# Side-chain changes in a nanobody designed against molecular chaperone Tir

The target was the bacterial molecular chaperone Tir.

Target sequence: MKTGQDIEGYLIKMGVSYDELGADTWMIRDYEEHVENLVVTLNDPVVLFSVKLADIPDGCDRLRLYEELLRLNAAEMVHGAYGLEGNSIVATDTLQAENLDFNEFQASVDALNLSITTHYRRLAPFLSRGPKAKA

Starting nanobody, numbered sequentially along the chain: EVQLQASGGGLVQPGGSLRLSCAASGIIISSYQSSWYRQAPGKQREVVATIMTDGKTKYQDSVEGRFTISRDMAKNTVYLQMNSLKPEDTAVYFCNALGIRAPQELYWGQGTQVTVSS

Computed backbone of the complex, before any changes:
Amino acid sequence: MKTGQDIEGYLIKMGVSYDELGADTWMIRDYEEHVENLVVTLNDPVVLFSVKLADIPDGCDRLRLYEELLRLNAAEMVHGAYGLEGNSIVATDTLQAENLDFNEFQASVDALNLSITTHYRRLAPFLSRGPKAKA
Amino acid sequence: EVQLQASGGGLVQPGGSLRLSCAASGIIISSYQSSWYRQAPGKQREVVATIMTDGKTKYQDSVEGRFTISRDMAKNTVYLQMNSLKPEDTAVYFCNALGIRAPQELYWGQGTQVTVSS
């Protein structure tokens, strides 16, 4: 069974800057371009990773945005998926805590980082002003 | 506007008890992970207790068995019941609320002073 000490050990081994936000909860700060706050939570039996890609502005073409996110999920995610949380686009991944090792932990962090840094520019046109359905 | 109002600190004798409150407005506190932190003069801030969204609680070793974190959904408030207080518990105590699936949602309350002294 993994403990918070095990997870913190992985963060140290990765050499990332992080803050502890609660028991068994850490935030990786400014790891890569556009990856500002990646939160890791150990809540047995899982480790949850979550990072915000962007807020969804008023007046964007939500239908096209959501279609693009679904297409990215299907074709271009090594680990995890995009989703909507409140009015934000987040990327999340979940691992089983039992027998988790450093390579699996690092792979989830790196895959989320890669997805966001690769997809940010591709999603940007959908997050700016577009034609409004009512107009 | 989201606000966390921490209160309940004070001066207490060793062995005494206090209950800290973290009242939330602008969010439903049970949808967030909440923690109490403390910071003594010249020391780093440390996590004391955490209550997860599913209700699980976790404690720093030095307070386990003496402190209890809980929440009251009707009052939208997180509590820290502190029993058997010791001089080393003297610190400013802070509460937070963290959106686990929305990590940009991190809110802090102002500190409340707890002083344990004879």
């Amino acid at each position: 069974m993994k403990t918070g000490q095990d997870i913190e050990g992985y963060l140290i081994k990765m050499g990332v800057s992080y803050d502890e936000l609660g028991a068994d909860t850490w935030m990786i700060r400014d790891y890569e371009e556009h990856v500002e706050n990646l939160v890791v939570t150990l809540n047995d039996p899982v480790v949850l990773f979550s990072v915000k890609l962007a807020d969804i502005p008023d007046g964007c073409d939500r239908l096209r945005l959501y279609e693009e996110l679904l297409r990215l999920n299907a074709a271009e995610m090594v680990h995890g998926a995009y989703g909507l949380e409140g009015n934000s686009i987040v990327a999340t991944d979940t691992l089983q805590a039992e027998n988790l090792d450093f390579n699996e932990f690092q792979a989830s962090v790196d895959a989320l980082n890669l997805s966001i840094t690769t997809h940010y520019r591709r999603l940007a046109p959908f997050l700016s002003r577009g034609p409004k359905a009512k107009a | 506007e989201v606000q966390l109002q921490a209160s309940g600190g004070g001066l207490v004798q060793p062995g005494g008890s206090l209950r800290l409150s973290c009242a939330a407005s602008g969010i439903i506190i049970s949808s967030y992970q909440s923690s109490w932190y403390r910071q003594a003069p010249g020391k780093q801030r440390e996590v004391v207790a955490t209550i997860m969204t599913d209700g699980k609680t976790k404690y720093q070793d030095s307070v386990e068995g003496r402190f209890t974190i809980s929440r009251d959904m009707a009052k939208n408030t997180v509590y820290l019941q502190m029993n058997s207080l010791k001089p080393e518990d003297t610190a400013v105590y802070f509460c937070n609320a963290l959106g686990i699936r929305a990590p940009q949602e991190l809110y802090w309350g102002q500190g409340t002073q707890v002083t344990v002294s004879s």

All structures and binding outcomes below are predictions, with no experimental measurements behind them.

## T50I/K56N/R101K

Of the starting design and the T50I/K56N/R101K candidate, the starting design was by far the better predicted binder and was kept. In its CDR2, T50 hydrogen-bonded to the backbone of target A23, and K56 to target N43 and the D44 backbone. In CDR3, R101 lay against target L48 and E85. The candidate could not be placed reliably on the target. Isoleucine lacks threonine's hydroxyl, but no single change could be blamed.

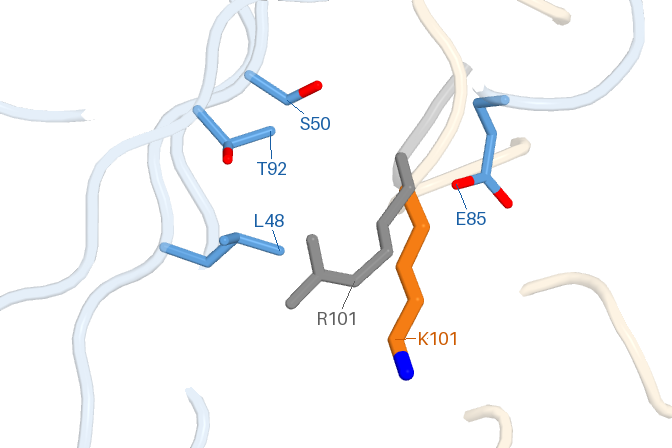
R101K near target L48, S50 and E85, with the candidate laid onto the earlier pose, the old side chain gray, the new one orange and target residues blue. Dashes in these pictures mark polar contacts in a single prediction; some don't hold up in repeat predictions, and the text doesn't count them.

## K56H

Introducing K56H sharply lowered predicted affinity, and the change was dropped. Binder K56 had reached target N43 and the D44 backbone, whereas histidine gave no dependable binding geometry. Its shorter, stiffer side chain probably could not reproduce those hydrogen bonds.

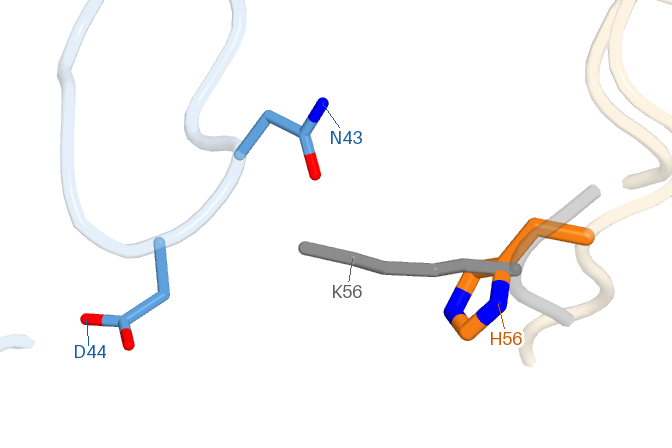
K56H beside target N43 and D44.

## D54L

Adding D54L made little difference to predicted binding, so the starting design stayed. This CDR2 position exchanged a hydrogen bond to target N43 for packing against it, and the pose shifted. Binder T53 gained a hydrogen bond to target N43, and binder Q33 replaced T50 in bonding to the target A23 backbone. Binder V47 lost contact with target E20 and G22. Gains and losses apparently balanced.

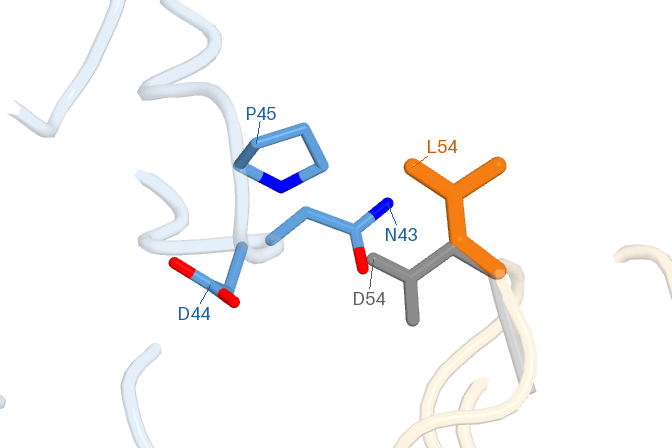
D54L near target N43, D44 and P45, with the old binder laid onto the new pose.

## M52K/G99K/Q104H

Predicted binding by the M52K/G99K/Q104H candidate surpassed that of the starting design, making it the best design so far. In CDR2, M52 had only grazed target T41 and L42, while the new lysine hydrogen-bonded to the L42 backbone. CDR3 position 99 made no lasting contact before or after.

Binder Q104 had touched target K52 and hydrogen-bonded to target S88. Histidine instead nestled among target M27, N37, V39 and S50, bonding to the N37 and S50 backbones. Nearby, the binder A102 backbone gained a hydrogen bond to target S50, although binder K58, I100 and R101 lost contacts. A ring able to both pack and hydrogen-bond plausibly suited these strands, but its contribution was not isolated.

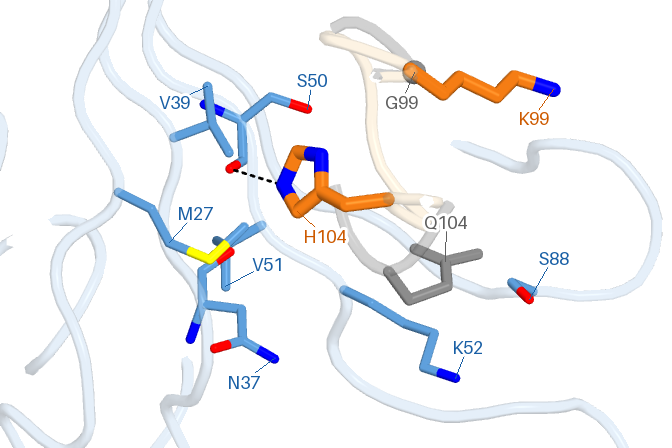
Q104H and G99K with target M27, N37, V39, S50, K52 and S88.

## P103Y

Bearing P103Y, the binder was predicted to bind much less strongly, and proline was retained. P103 in CDR3 had rested against target K52, E85 and S88, while the candidate's placement was uncertain. Tyrosine may have been too bulky, or the loop may have needed proline's rigidity.

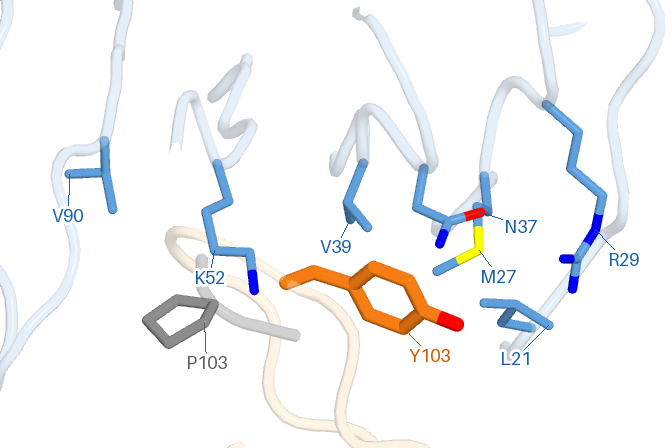
P103Y, laid onto the earlier pose, with target M27, N37, V39 and K52.

## S35F/K56N/L106I

For the binder carrying S35F/K56N/L106I, modelled association was strongly disfavored relative to the best design so far, and the changes were discarded. Binder S35 in CDR1 had skimmed target L21, G22 and A23, binder K56 had bonded to target N43 and D44, and binder L106 had leaned on target L21. No reliable complex emerged. Crowding by phenylalanine and asparagine's shorter reach were possible causes that could not be separated.

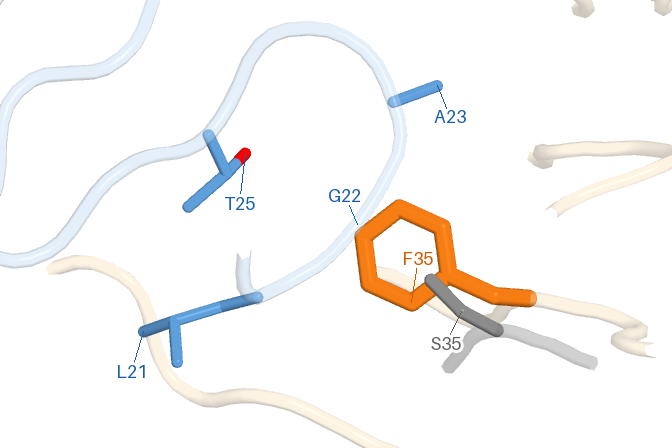
S35F near target L21, G22, A23 and T25.

## A102G

Between the best design so far and the A102G candidate, the former was much the better predicted binder and was kept. Binder A102 fitted against target V51, K52 and V90, with its backbone bonded to target S50. Glycine left the binding mode unresolved, perhaps because it removed a well-fitted methyl group and loosened CDR3.

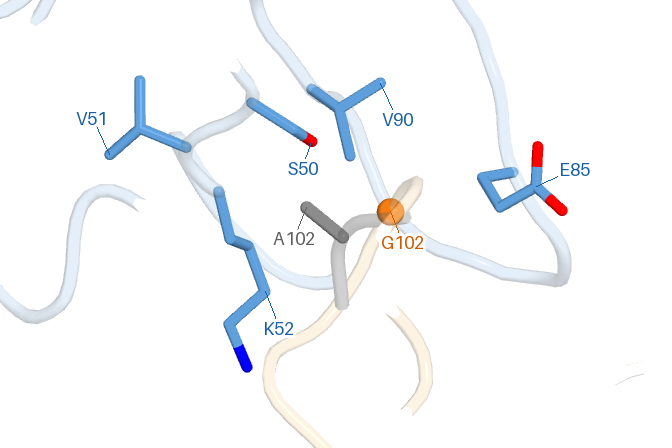
A102G among target S50, V51, K52 and V90.

## I100T

Introducing I100T left predicted affinity about the same, and the change was not adopted. Threonine preserved this CDR3 position's contact with target T41, also touched target T25, and bonded to T41 through its own backbone. This partly polar patch seemed not to require a large hydrophobic side chain.

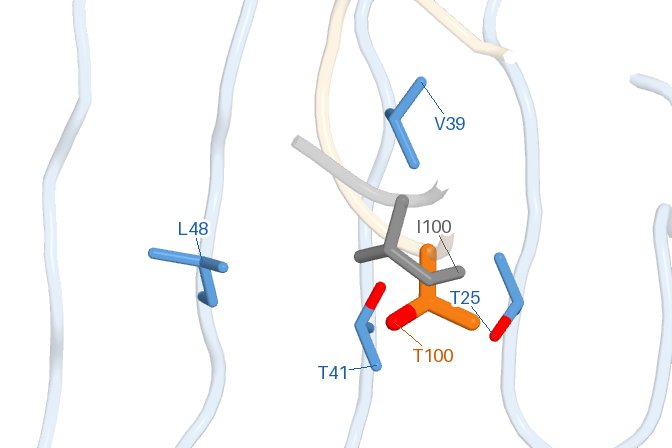
I100T with target T25, V39, T41 and L48.

## Q33T

Adding Q33T was predicted to make binding far weaker, so glutamine stayed. Q33 in CDR1 had hydrogen-bonded to target T25, and the candidate found no convincing orientation. Threonine can also form hydrogen bonds but was probably too short here.

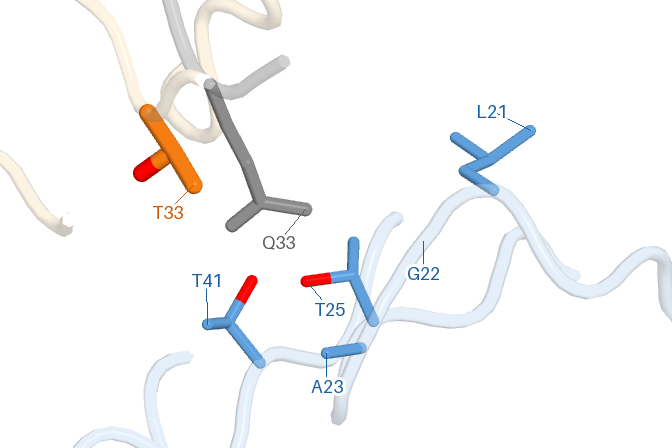
Q33T near target A23, T25 and T41.

## S35P

Computed binding by the S35P candidate trailed that of the best design so far, and it was set aside. Serine had lightly brushed target L21, G22 and A23, whereas proline packed against G22. That contact did not explain the decline. Proline, lacking a backbone NH, may have disturbed the binder's own strand.

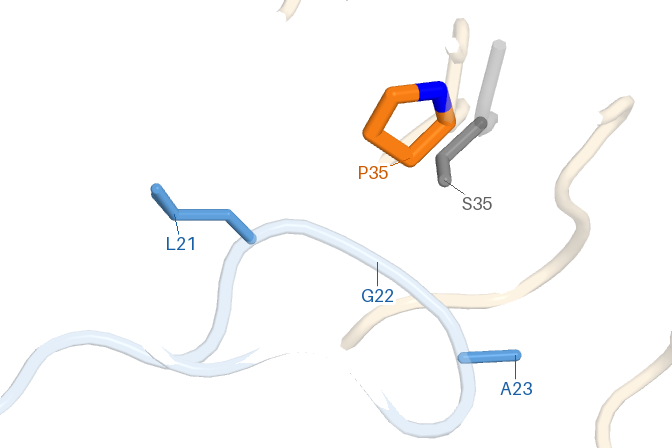
S35P facing target L21, G22 and A23.

## I28D

Bearing I28D, the binder was predicted to bind more strongly and became the best design so far. Neither residue at this CDR1 position touched the target consistently, and elsewhere binder P103 lost contact with target K52. The contacts therefore left the gain unexplained.

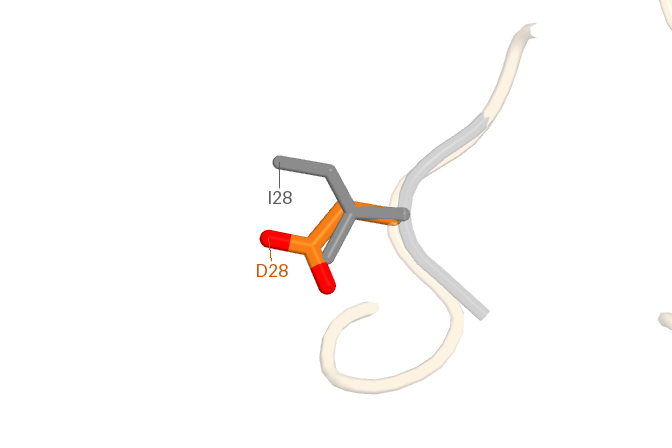
I28D, with no target residue close enough to be drawn.

## N96D

With N96D, predicted association was heavily disfavored, and the change was rejected. N96 in CDR3 had hydrogen-bonded to the target L21 backbone, while aspartate made no persistent contact. Binder Y37 also lost its bonds to the target E20 and L21 backbones, and binder Q33 switched from target T25 to A23. Aspartate lacks asparagine's amide donor, and its charge probably suited this strand poorly.

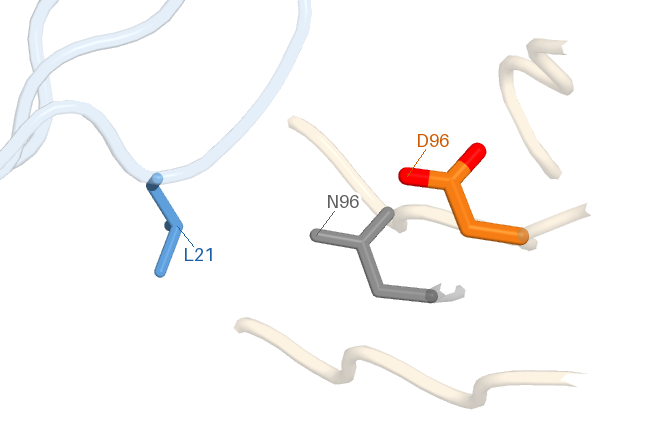
N96D beside target L21.

## A102L

Of the best design so far and the A102L candidate, the former was again far ahead in predicted binding and was retained. Alanine had sat against target V51, K52 and V90, but leucine yielded no trustworthy pose. Together with the glycine result, this suggested a space sized for a methyl group.

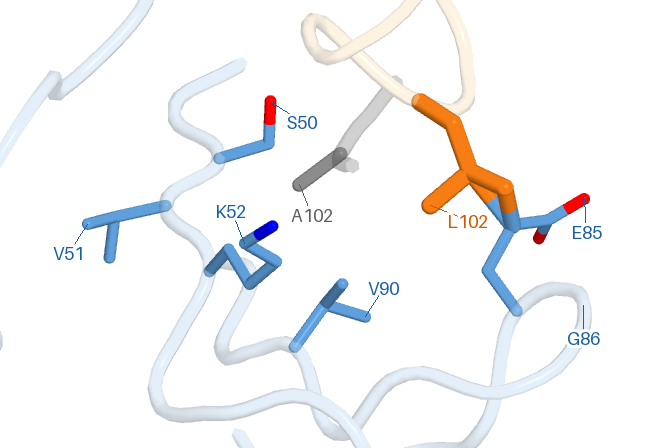
A102L among target S50, V51, K52, E85 and V90.

## K58V

Introducing K58V raised predicted affinity, and the change was carried forward. Valine kept this CDR2 position's contact with target A23 but gave up the salt bridge to target D24. Binder Y37 gained packing against target G22, as did binder H104 against target N37, while binder I100 lost contact with target T41. Exposed salt bridges often contribute little, and a compact nonpolar neighbor may have suited A23 better.

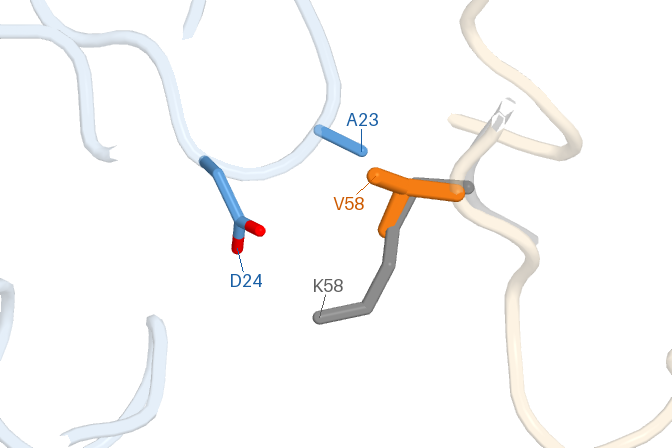
K58V beside target A23 and D24.

## L106E

Adding L106E was expected to make binding much weaker, and leucine was kept. L106 in CDR3 had packed against target L21, which glutamate scarcely reached. Binder Y37 lost its packing against target L21 and G22 and its bond to the E20 backbone. New contacts by binder Q33, K52 and V58 evidently did not compensate. A charge beside target L21 probably disrupted its hydrophobic cover.

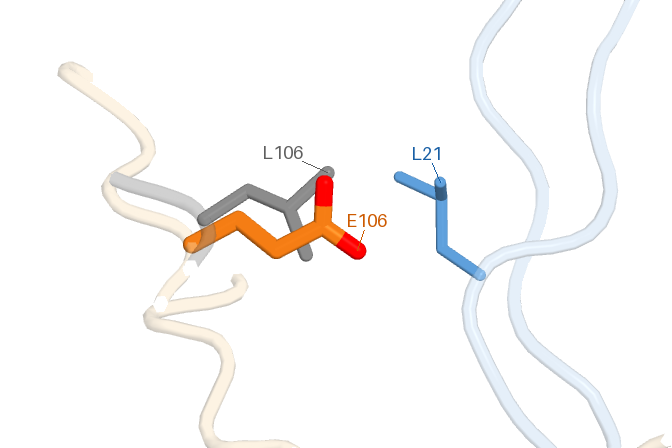
L106E next to target L21.

## S35E

Predicted binding by the S35E candidate fell far behind that of the best design so far, and serine remained. Glutamate engaged the target more than serine had, touching G22 and bonding to the A23 backbone. However, binder Q33 lost its bond to target T25, and binder Y37 lost its bond to the target E20 backbone and its packing against L21. The larger side chain seemed to make contacts at its neighbors' expense.

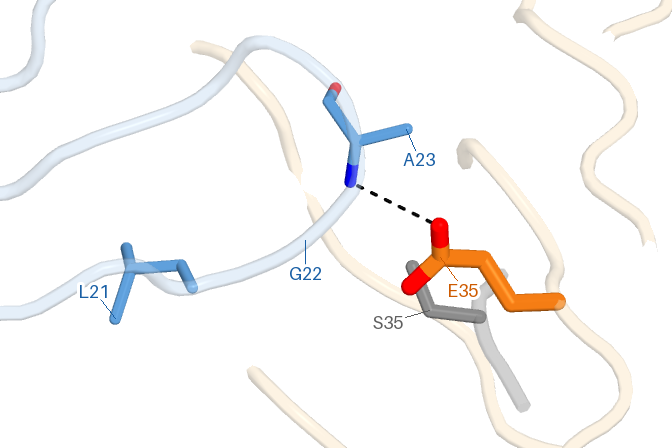
S35E facing target L21, G22 and A23.

## The resulting design: I28D/M52K/K58V/G99K/Q104H

The best design overall was predicted to bind far better than the starting nanobody, with a confidently modelled interface.

Final sequence: EVQLQASGGGLVQPGGSLRLSCAASGIDISSYQSSWYRQAPGKQREVVATIKTDGKTVYQDSVEGRFTISRDMAKNTVYLQMNSLKPEDTAVYFCNALKIRAPHELYWGQGTQVTVSS

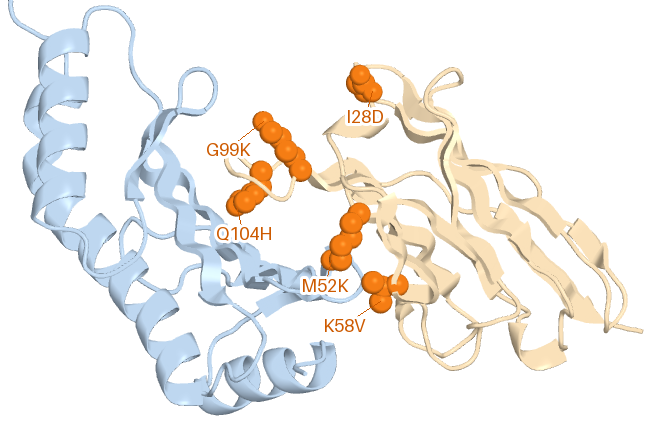
The whole final complex, with the target pale blue, the binder pale orange and side chains that differ from the start as orange spheres.

Along target residues E20 to T25, the predictions favored hydrogen bonds from binder Y37, T50 and N96 to the backbone and from binder Q33 to T25. They also favored nonpolar cover, with binder L98 and L106 on target L21 and binder V58 on target A23. Around target T41 to D44, the long donors K52 and K56 of the binder supplied hydrogen bonds. In CDR3, the preferred arrangement set a small A102 against target V51 and V90, followed by a rigid P103 and an H104 ring reaching the target N37 and S50 backbones.

Binder positions 54 and 100 tolerated a change in polarity, and aspartate was favored at 28 without steady target contact. The predictions argued against shortening binder Q33 or K56, resizing A102, placing tyrosine at 103, replacing S35 with proline or a large residue, and putting a negative charge at 96 or 106 beside target L21.